# Mutating a minibinder against a bacterial protein E-like domain

The target is a bacterial protein containing a surface-adhesin protein E-like domain. Its site is a face of β-strands bordered by loops, mixing hydrophobic, polar and charged side chains.

Target sequence: MKTILFSILLLFSINGVAHNWKKVAKNKDGSSFYIDGDNMKKHNRLVYFWELSDFLEPLSGGVNSAISKYKVDCTEEKQTHLNLTFYSQSMSKGRILYEFSPNKIEYPKPKEIGYIVMKFACDNAR

Starting binder, a helical design of 69 residues: EKEDLEEELKYLKKLKDKFIKNNKDEELAEELDQELAKVEFYIKYGDKDNPEVKKLLKKIFDLIKKKKK

Folding the sequences together gives this model.
Amino acid sequence: MKTILFSILLLFSINGVAHNWKKVAKNKDGSSFYIDGDNMKKHNRLVYFWELSDFLEPLSGGVNSAISKYKVDCTEEKQTHLNLTFYSQSMSKGRILYEFSPNKIEYPKPKEIGYIVMKFACDNAR
Amino acid sequence: EKEDLEEELKYLKKLKDKFIKNNKDEELAEELDQELAKVEFYIKYGDKDNPEVKKLLKKIFDLIKKKKK
Repeated sequence: MKTILFSILLLFSINGVAHNWKKVAKNKDGSSFYIDGDNMKKHNRLVYFWELSDFLEPLSGGVNSAISKYKVDCTEEKQTHLNLTFYSQSMSKGRILYEFSPNKIEYPKPKEIGYIVMKFACDNAR
Repeated sequence: EKEDLEEELKYLKKLKDKFIKNNKDEELAEELDQELAKVEFYIKYGDKDNPEVKKLLKKIFDLIKKKKK
């Protein structure tokens, strides 16, 4: 009985990957793109957010989804790709296959998937 | 330029497949797959004009060329 109760409490306490993914775009190749609606954080004039990319066709090495962390200057529409993590399954499930910190400055253009996600973050961060 | 990068990517993926078929180095295969996945991500979904893409393509080509023997 105590073991069953402990297991139930663990299920309620699982918060390590509890993202609230909101779908904000779909690419013509069938891939879908989400933003974490609960973790868009404004810090001074910068907005930090996480984006989930869910691939219909896996990337090399069996990559079925990815999580990107960005910071963005919403006035300049200039973002920095802080982290990219590749996952073995859809929707950041399975195991982490590879993680790196690109730290690349990007200027998403209107109508691109990246611009749609960045604009959503800029419009909705608190 | 994006068309050129996508053609180069296709060529490198074919080279990788042929090389790995002839060379059973699991560590190299994983490294090539990791670099290819990064390039695929940027070409398809990221900043296609990112100069890092060309650096990654050169790295992949050099890894294959280095292990060709």

Every structure and outcome here is predicted by computer, and no binding has been measured. Each step mutates the working design, meaning the best binder so far.

## Step 1: D47N

Problem: Binder Asp47, in a loop, rests against target Glu106. Is the D47N variant a weaker or stronger partner?

Solution: Apparently neither, by prediction, so the starting design stays. Asn47 still touches target Glu106, suggesting that the pairing of two acids costs little here.

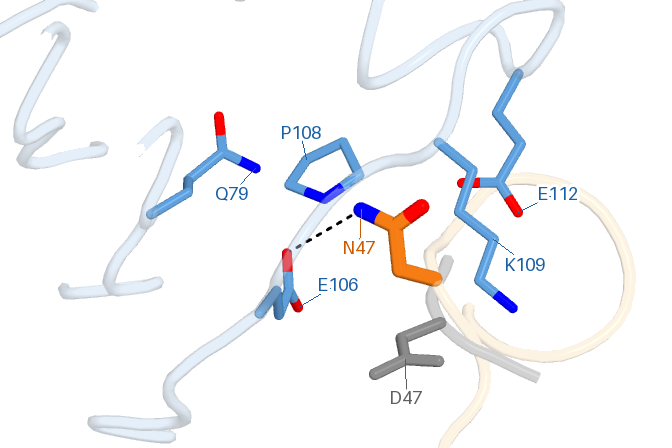
D47N, with the old side chain in gray, the new in orange, and target residues including Glu106 and Lys109 in blue. Here and below, any dashes link polar atoms that lie close in one sampled model; the text goes by what most predictions agree on, which may be fewer bonds.

## Step 2: A37W, Y42F, N50D, E52D

Problem: In binder helix 2, Ala37 touches target Phe86 and Tyr42 hydrogen-bonds to target His81. The binder's loop residue Asn50 grazes target Lys104, which forms a salt bridge with Glu52 of binder helix 3. Do A37W, Y42F, N50D and E52D improve recognition?

Solution: No, predicted recognition worsens greatly, and the set is dropped. The binder can no longer be placed reliably. Tryptophan may be too large for alanine's space, but no single mutation can be blamed.

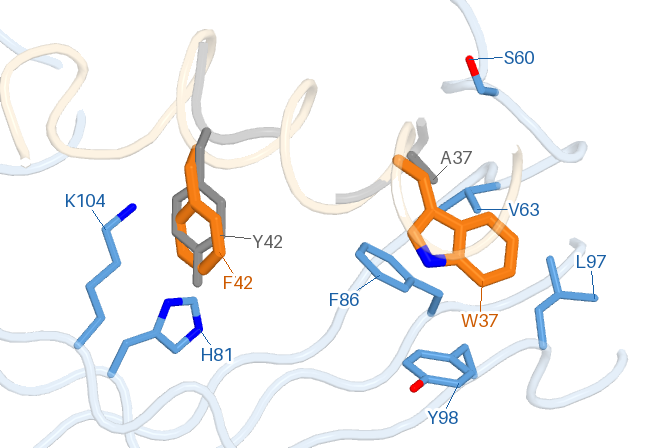
A37W and Y42F, with target residues including His81 and Phe86.

## Step 3: Q34E, L36N, Y45V, E52R

Problem: Along binder helix 2, Gln34 touches target Tyr98, Leu36 grazes target Ser60, and Tyr45 lies against target Phe33 and Phe55 while hydrogen-bonding to Asp29 and Ser31. Binder Glu52 pairs with target Lys104. Would Q34E, L36N, Y45V and E52R make a stronger or weaker candidate?

Solution: Much weaker, the prediction suggests, so none is kept. The binder sits differently, and all four positions lack stable contacts. Losing the tyrosine ring and reversing the charge beside target Lys104 are both plausible causes.

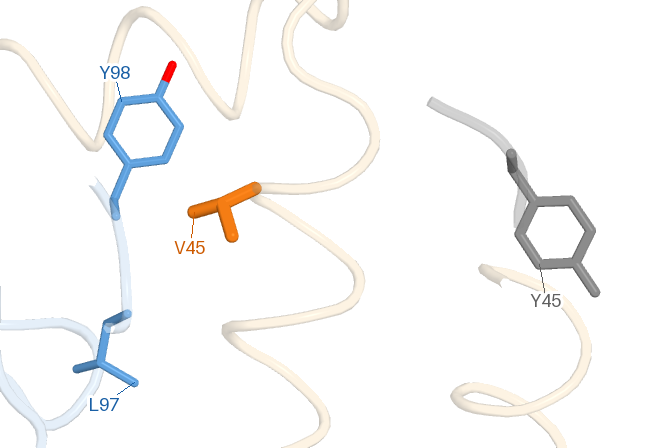
Y45V, with the old binder overlaid on the new pose, and target Leu97 and Tyr98.

## Step 4: K38Y

Problem: Consider K38Y in helix 2, where binder Lys38 lies against target Phe86, Tyr98 and Phe100. Does it raise, lower or preserve binding?

Solution: It raises predicted binding and joins the working design. Tyr38 meets target Leu84, Phe100 and Pro102, and binder Gln34 now reaches Phe100 too. The gain may come from removing a positive charge from a hydrophobic patch near target Lys104.

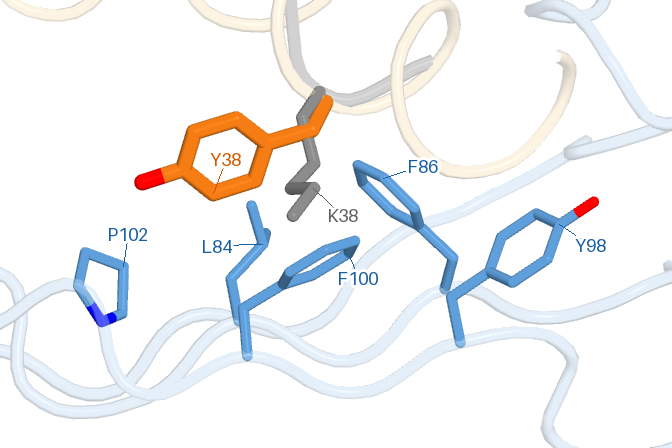
K38Y, with target Leu84, Phe86, Tyr98, Phe100 and Pro102.

## Step 5: E30V, D33H, Y38M, F41L

Problem: In binder helix 2, Glu30 touches target Tyr98, Asp33 target Ser60 and Gly61, and Tyr38 the patch around target Phe100. Binder Phe41 nestles among target Phe55, His81, Leu84 and Phe86. Should I expect E30V, D33H, Y38M and F41L to boost binding?

Solution: No, expect a decline; the set is discarded. The binder shifts and its Val30 loses contact, though His33 and Met38 stay engaged. Leu41 reaches only target Phe55 and Leu84, so it may underfill the ring's space, though its effect is not isolated.

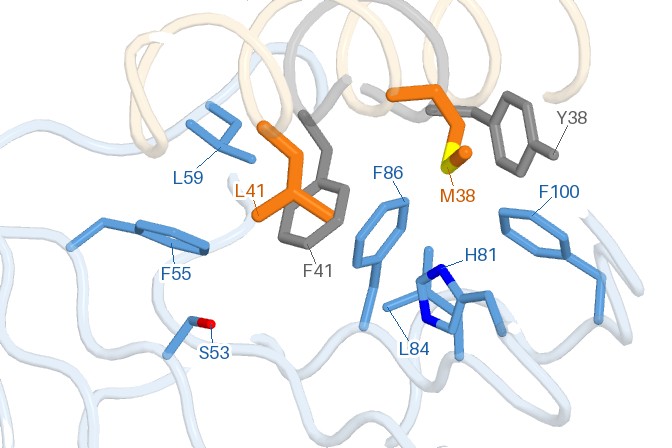
F41L and Y38M, with target residues including Phe55, Leu84 and Phe86.

## Step 6: L36E

Problem: Leu36 in binder helix 2 only brushes target Ser60. Is the L36E variant a weaker or stronger partner?

Solution: Weaker, it appears from the prediction, so leucine stays. Glu36 gains a hydrogen bond to target Ser60, while binder Tyr38 loses target Pro102. The new bond may not repay the cost of drawing a carboxylate away from water.

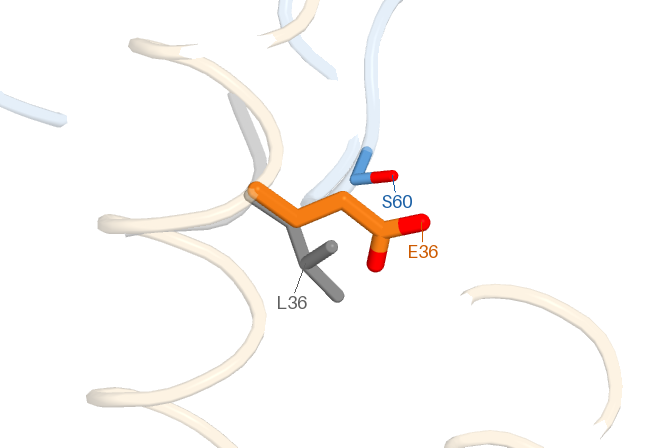
L36E, with target Ser60.

## Step 7: E30I

Problem: Glu30 in binder helix 2 leans on target Tyr98. Does E30I confer improved recognition?

Solution: No; predicted recognition is unaffected, and the mutation is not kept. Ile30 only skims target Tyr98, probably burying too little surface to help.

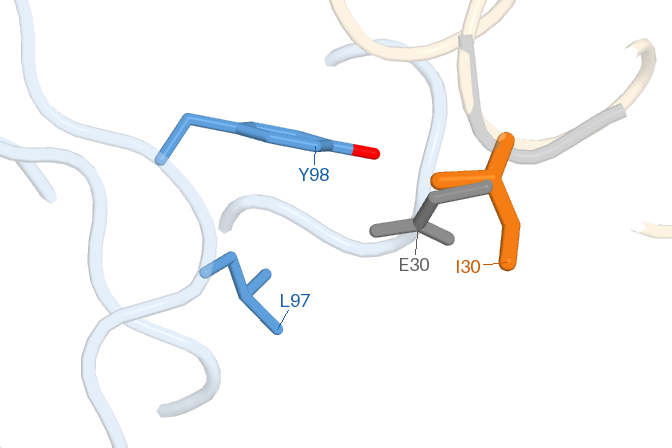
E30I, with target Leu97 and Tyr98.

## Step 8: Y38E

Problem: Binder Tyr38 covers target Leu84, Phe100 and Pro102. Would the Y38E variant be a stronger or weaker candidate?

Solution: Neither; it is modelled as equivalent, and tyrosine stays. Glu38 keeps target Phe100 and forms a salt bridge with target Lys104, which may offset the lost hydrophobic contact.

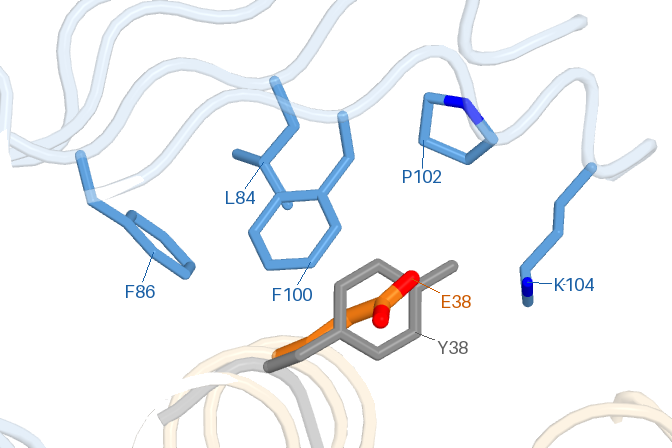
Y38E, with target residues including Phe100 and Lys104.

## Step 9: Y42Q

Problem: Consider Y42Q in helix 2, where binder Tyr42 touches and hydrogen-bonds to target His81. Does it raise, lower or preserve binding?

Solution: It preserves predicted binding and is not adopted. Gln42 merely grazes target His81, Leu84 and Glu106, so the ring and its hydrogen bond seem dispensable in this design.

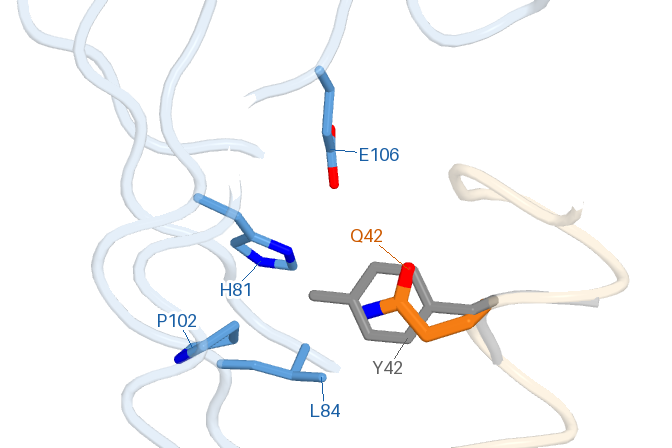
Y42Q, with target His81, Leu84, Pro102 and Glu106.

## Step 10: Y38L

Problem: Y38L removes the binder ring that touches target Leu84, Phe100 and Pro102. Should I expect a boost in binding?

Solution: No, expect no change; tyrosine remains. Leu38 touches only target Phe100. Since tyrosine, glutamate and leucine fare alike, the gain in step 4 probably owes more to losing lysine than to adding a ring.

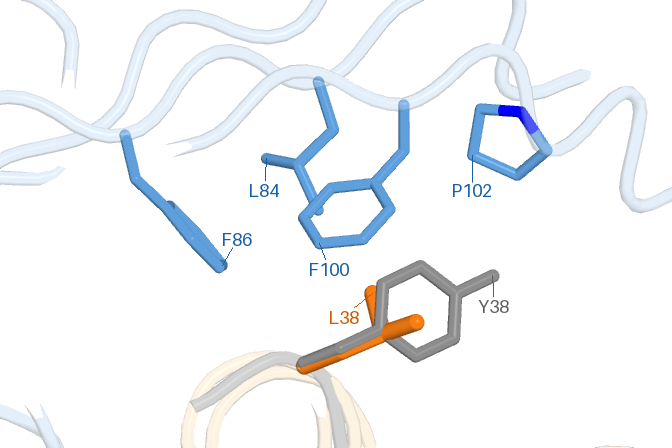
Y38L, with target Leu84, Phe86, Phe100 and Pro102.

## Step 11: N23S, E30D, Q34F, D47E

Problem: Asn23 in binder helix 1 has no lasting contact. Binder Glu30 touches target Tyr98, Gln34 target Tyr98 and Phe100, and Asp47 target Glu106. Do N23S, E30D, Q34F and D47E make a weaker or stronger partner?

Solution: Stronger, by prediction, and all four enter the working design. Phe34 sits against target Phe86, Tyr98 and Phe100. Ser23 stays clear, Asp30 skims target Tyr98, and Glu47 lies near the like charges of target Glu106 and Glu112.

The binder shifts, bringing its Ala37 onto target Leu59 and its Phe41 onto target Ala66, while its Tyr42 trades target His81 for Glu106 as a hydrogen-bond partner. Aromatic packing by Phe34 is a plausible cause, but it is not tested alone.

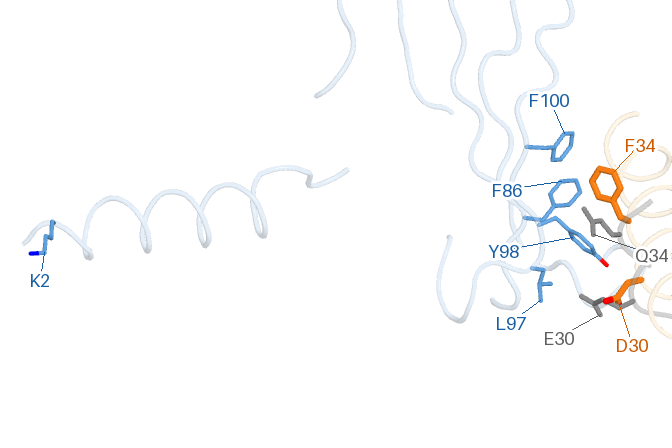
Q34F and E30D, with target residues including Phe86, Tyr98 and Phe100.

## Step 12: E40Y

Problem: Glu40 in binder helix 2 touches target Leu59 and hydrogen-bonds to the backbone and side chain of target Ser60. Does E40Y improve recognition?

Solution: No, predicted recognition worsens sharply, and glutamate stays. No dependable arrangement of the complex emerges. A bulky phenol presumably cannot reproduce the carboxylate's grip on this target loop.

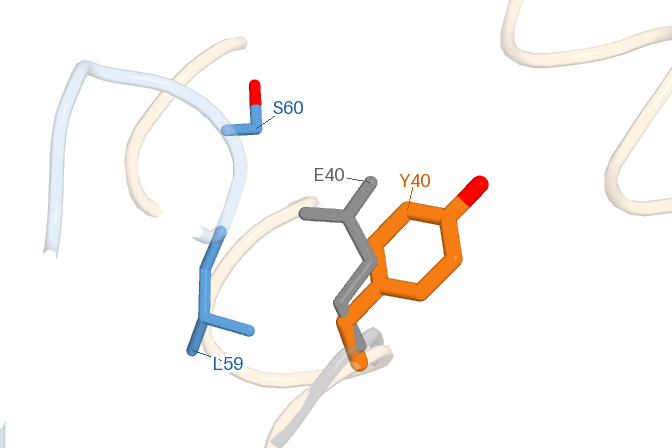
E40Y, with target Leu59 and Ser60.

## Step 13: D33K

Problem: Asp33 in binder helix 2 rests on target Gly61. Would the D33K variant be a stronger or weaker candidate?

Solution: Weaker, as modelled, so aspartate stays. Lys33 still touches target Gly61, but binder Phe34, Ala37 and Glu40 lose target Phe100, Ser60 and Leu59, respectively. This loosening may outweigh new bonds from binder Asp4 and Glu8 to target Lys104.

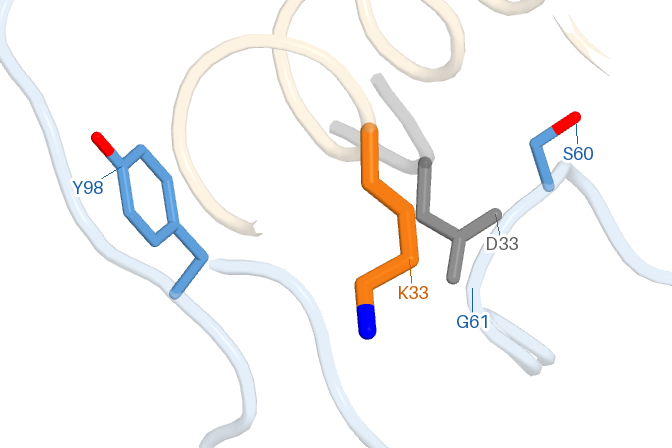
D33K, with target Ser60, Gly61 and Tyr98.

## Step 14: D4N

Problem: Consider D4N in helix 1, where binder Asp4 has no stable target contact. Does it raise, lower or preserve binding?

Solution: It preserves computed binding and is not kept. Asn4 also stays off the target, which likely explains the indifference.

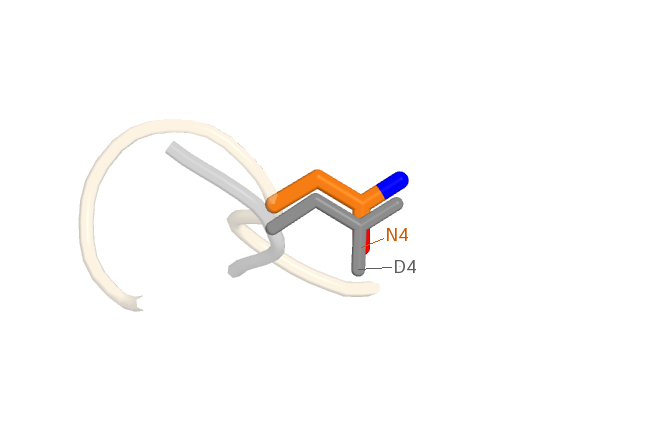
D4N, with no target residue near enough to draw.

## Step 15: E52N

Problem: Glu52 in binder helix 3 forms a salt bridge with target Lys104. Should I expect E52N to boost binding?

Solution: No, expect no change; glutamate remains. Asn52 touches target Lys104 without the charge pairing, so that bridge seems to add little.

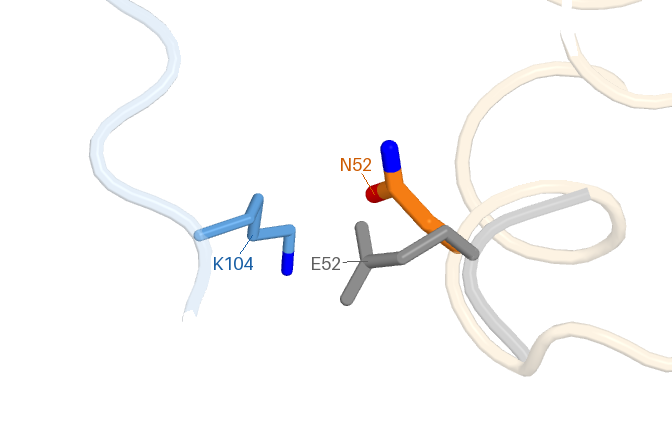
E52N, with target Lys104.

## Step 16: E40T, Y45I, E47Y, E52Y

Problem: Binder Glu40 holds target Ser60. Binder Tyr45 now lies against target Phe33 and Ile113 and hydrogen-bonds to target Glu51 and Ser53. Binder Glu47 and Glu52 touch target Glu112 and Lys104, respectively. Do E40T, Y45I, E47Y and E52Y make a weaker or stronger partner?

Solution: Weaker, the prediction indicates, and the set is dropped. Thr40 touches only target Leu59, and neither new tyrosine finds a stable contact. Ile45 keeps its hydrophobic partners and makes backbone hydrogen bonds with target Ile113 and Gly114. The lost side-chain hydrogen bonds at binder positions 40 and 45 may be responsible, though the effects cannot be separated.

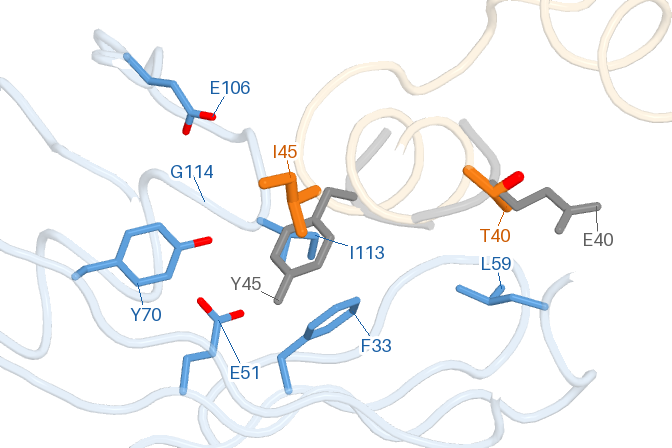
Y45I and E40T, with target residues including Phe33, Leu59 and Ile113.

## Step 17: E40F, F41Y, K44L, Y45H

Problem: In binder helix 2, Glu40 bonds to target Ser60, Phe41 sits among target Phe55, Leu84 and their neighbors, Lys44 pairs with target Asp29, and Tyr45 bonds to target Glu51 and Ser53. Do E40F, F41Y, K44L and Y45H improve recognition?

Solution: No, predicted recognition worsens, so none is adopted. Tyr41 adds hydrogen bonds to target Ser68 and Tyr70, and His45 retains those to target Glu51 and Ser53. However, Phe40 and Leu44 give up the bonds to target Ser60 and the salt bridge to target Asp29, which may matter more.

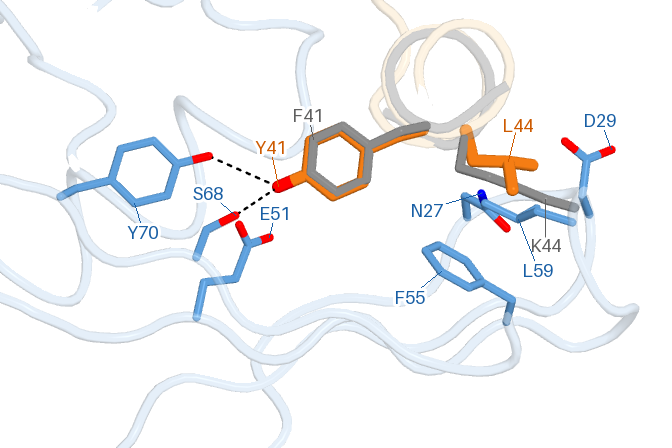
F41Y and K44L, with target residues including Asp29, Ser68 and Tyr70.

## Step 18: D62E

Problem: Asp62 in binder helix 3 has no regular contact with the target. Would the D62E variant be a stronger or weaker candidate?

Solution: Neither; it is predicted to be equivalent, and aspartate stays. Glu62 keeps the charge and likewise finds no partner, so the interface probably feels little difference.

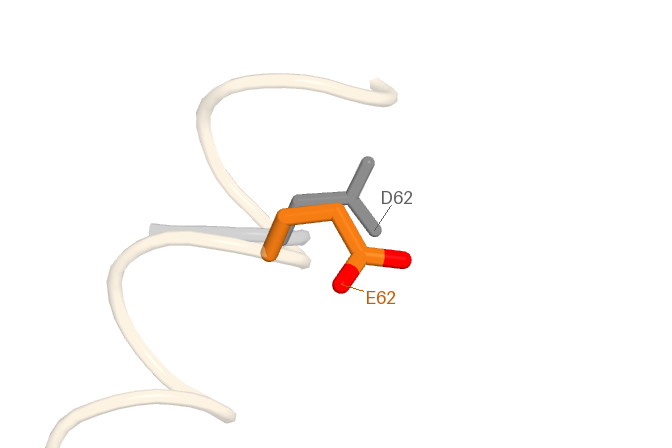
D62E, with no target residue close enough to show.

## Step 19: K44M

Problem: Consider K44M. Binder Lys44 forms a salt bridge with target Asp29, makes a backbone hydrogen bond to target Asn27, and lies along target Phe55 and Leu59. Does the mutation raise, lower or preserve binding?

Solution: It lowers predicted binding greatly, so lysine stays. Met44 retains only target Phe55, and binder Ala37, Tyr42 and Tyr45 lose contacts too. Methionine is similar in length but uncharged, suggesting that the salt bridge helps seat the helix.

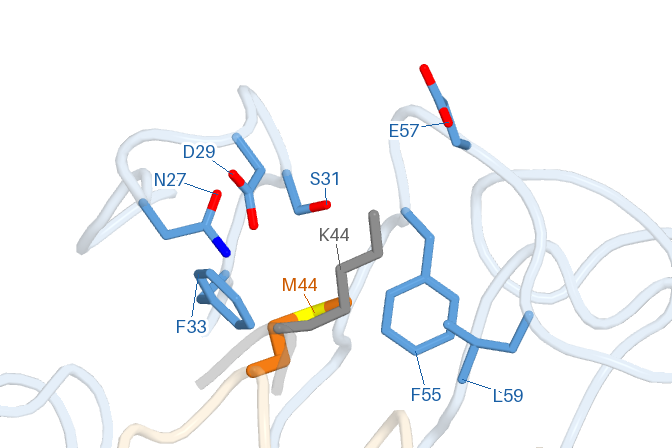
K44M, with target residues including Asn27, Asp29 and Phe55.

## The final design

The best design overall comes from step 11 and carries N23S, E30D, Q34F, K38Y and D47E. It is predicted to bind better than the start, with a confidently modelled interface.

Final sequence: EKEDLEEELKYLKKLKDKFIKNSKDEELADELDFELAYVEFYIKYGEKDNPEVKKLLKKIFDLIKKKKK

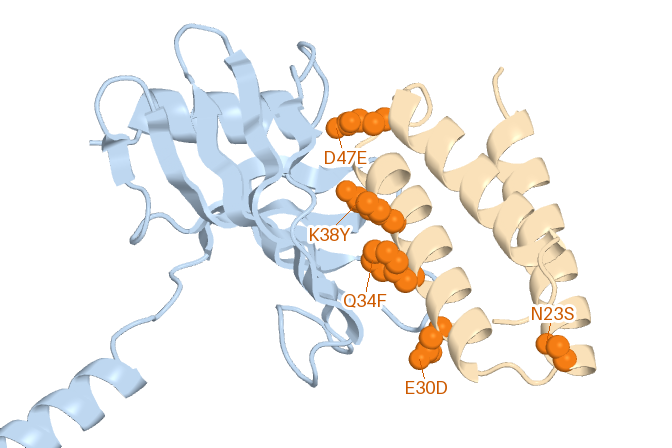
The final complex, with the target pale blue, the binder pale orange, and side chains that differ from the start as orange spheres.

## What this target wants

The predictions favor an interface carried by binder helix 2. The clearest needs are Glu40, whose carboxylate holds target Ser60, and Lys44, whose positive charge meets target Asp29. Aspartate is favored over lysine at binder position 33.

Against the hydrophobic strands, the favored binder offers aromatic Phe34 and Phe41, small Ala37, and Tyr45, which combines packing with hydrogen bonds. Evidence for these comes only from grouped mutations. Binder position 38 accepts tyrosine, leucine or glutamate, while positions 4, 30, 42, 47, 52 and 62 tolerate the single mutations tried.

The predictions argue against lysine at binder position 33 or 38, glutamate at 36, a bulky ring at 40 and an uncharged side chain at 44. They favor keeping the bonds to target Ser60 and Asp29 over trading them for new contacts elsewhere.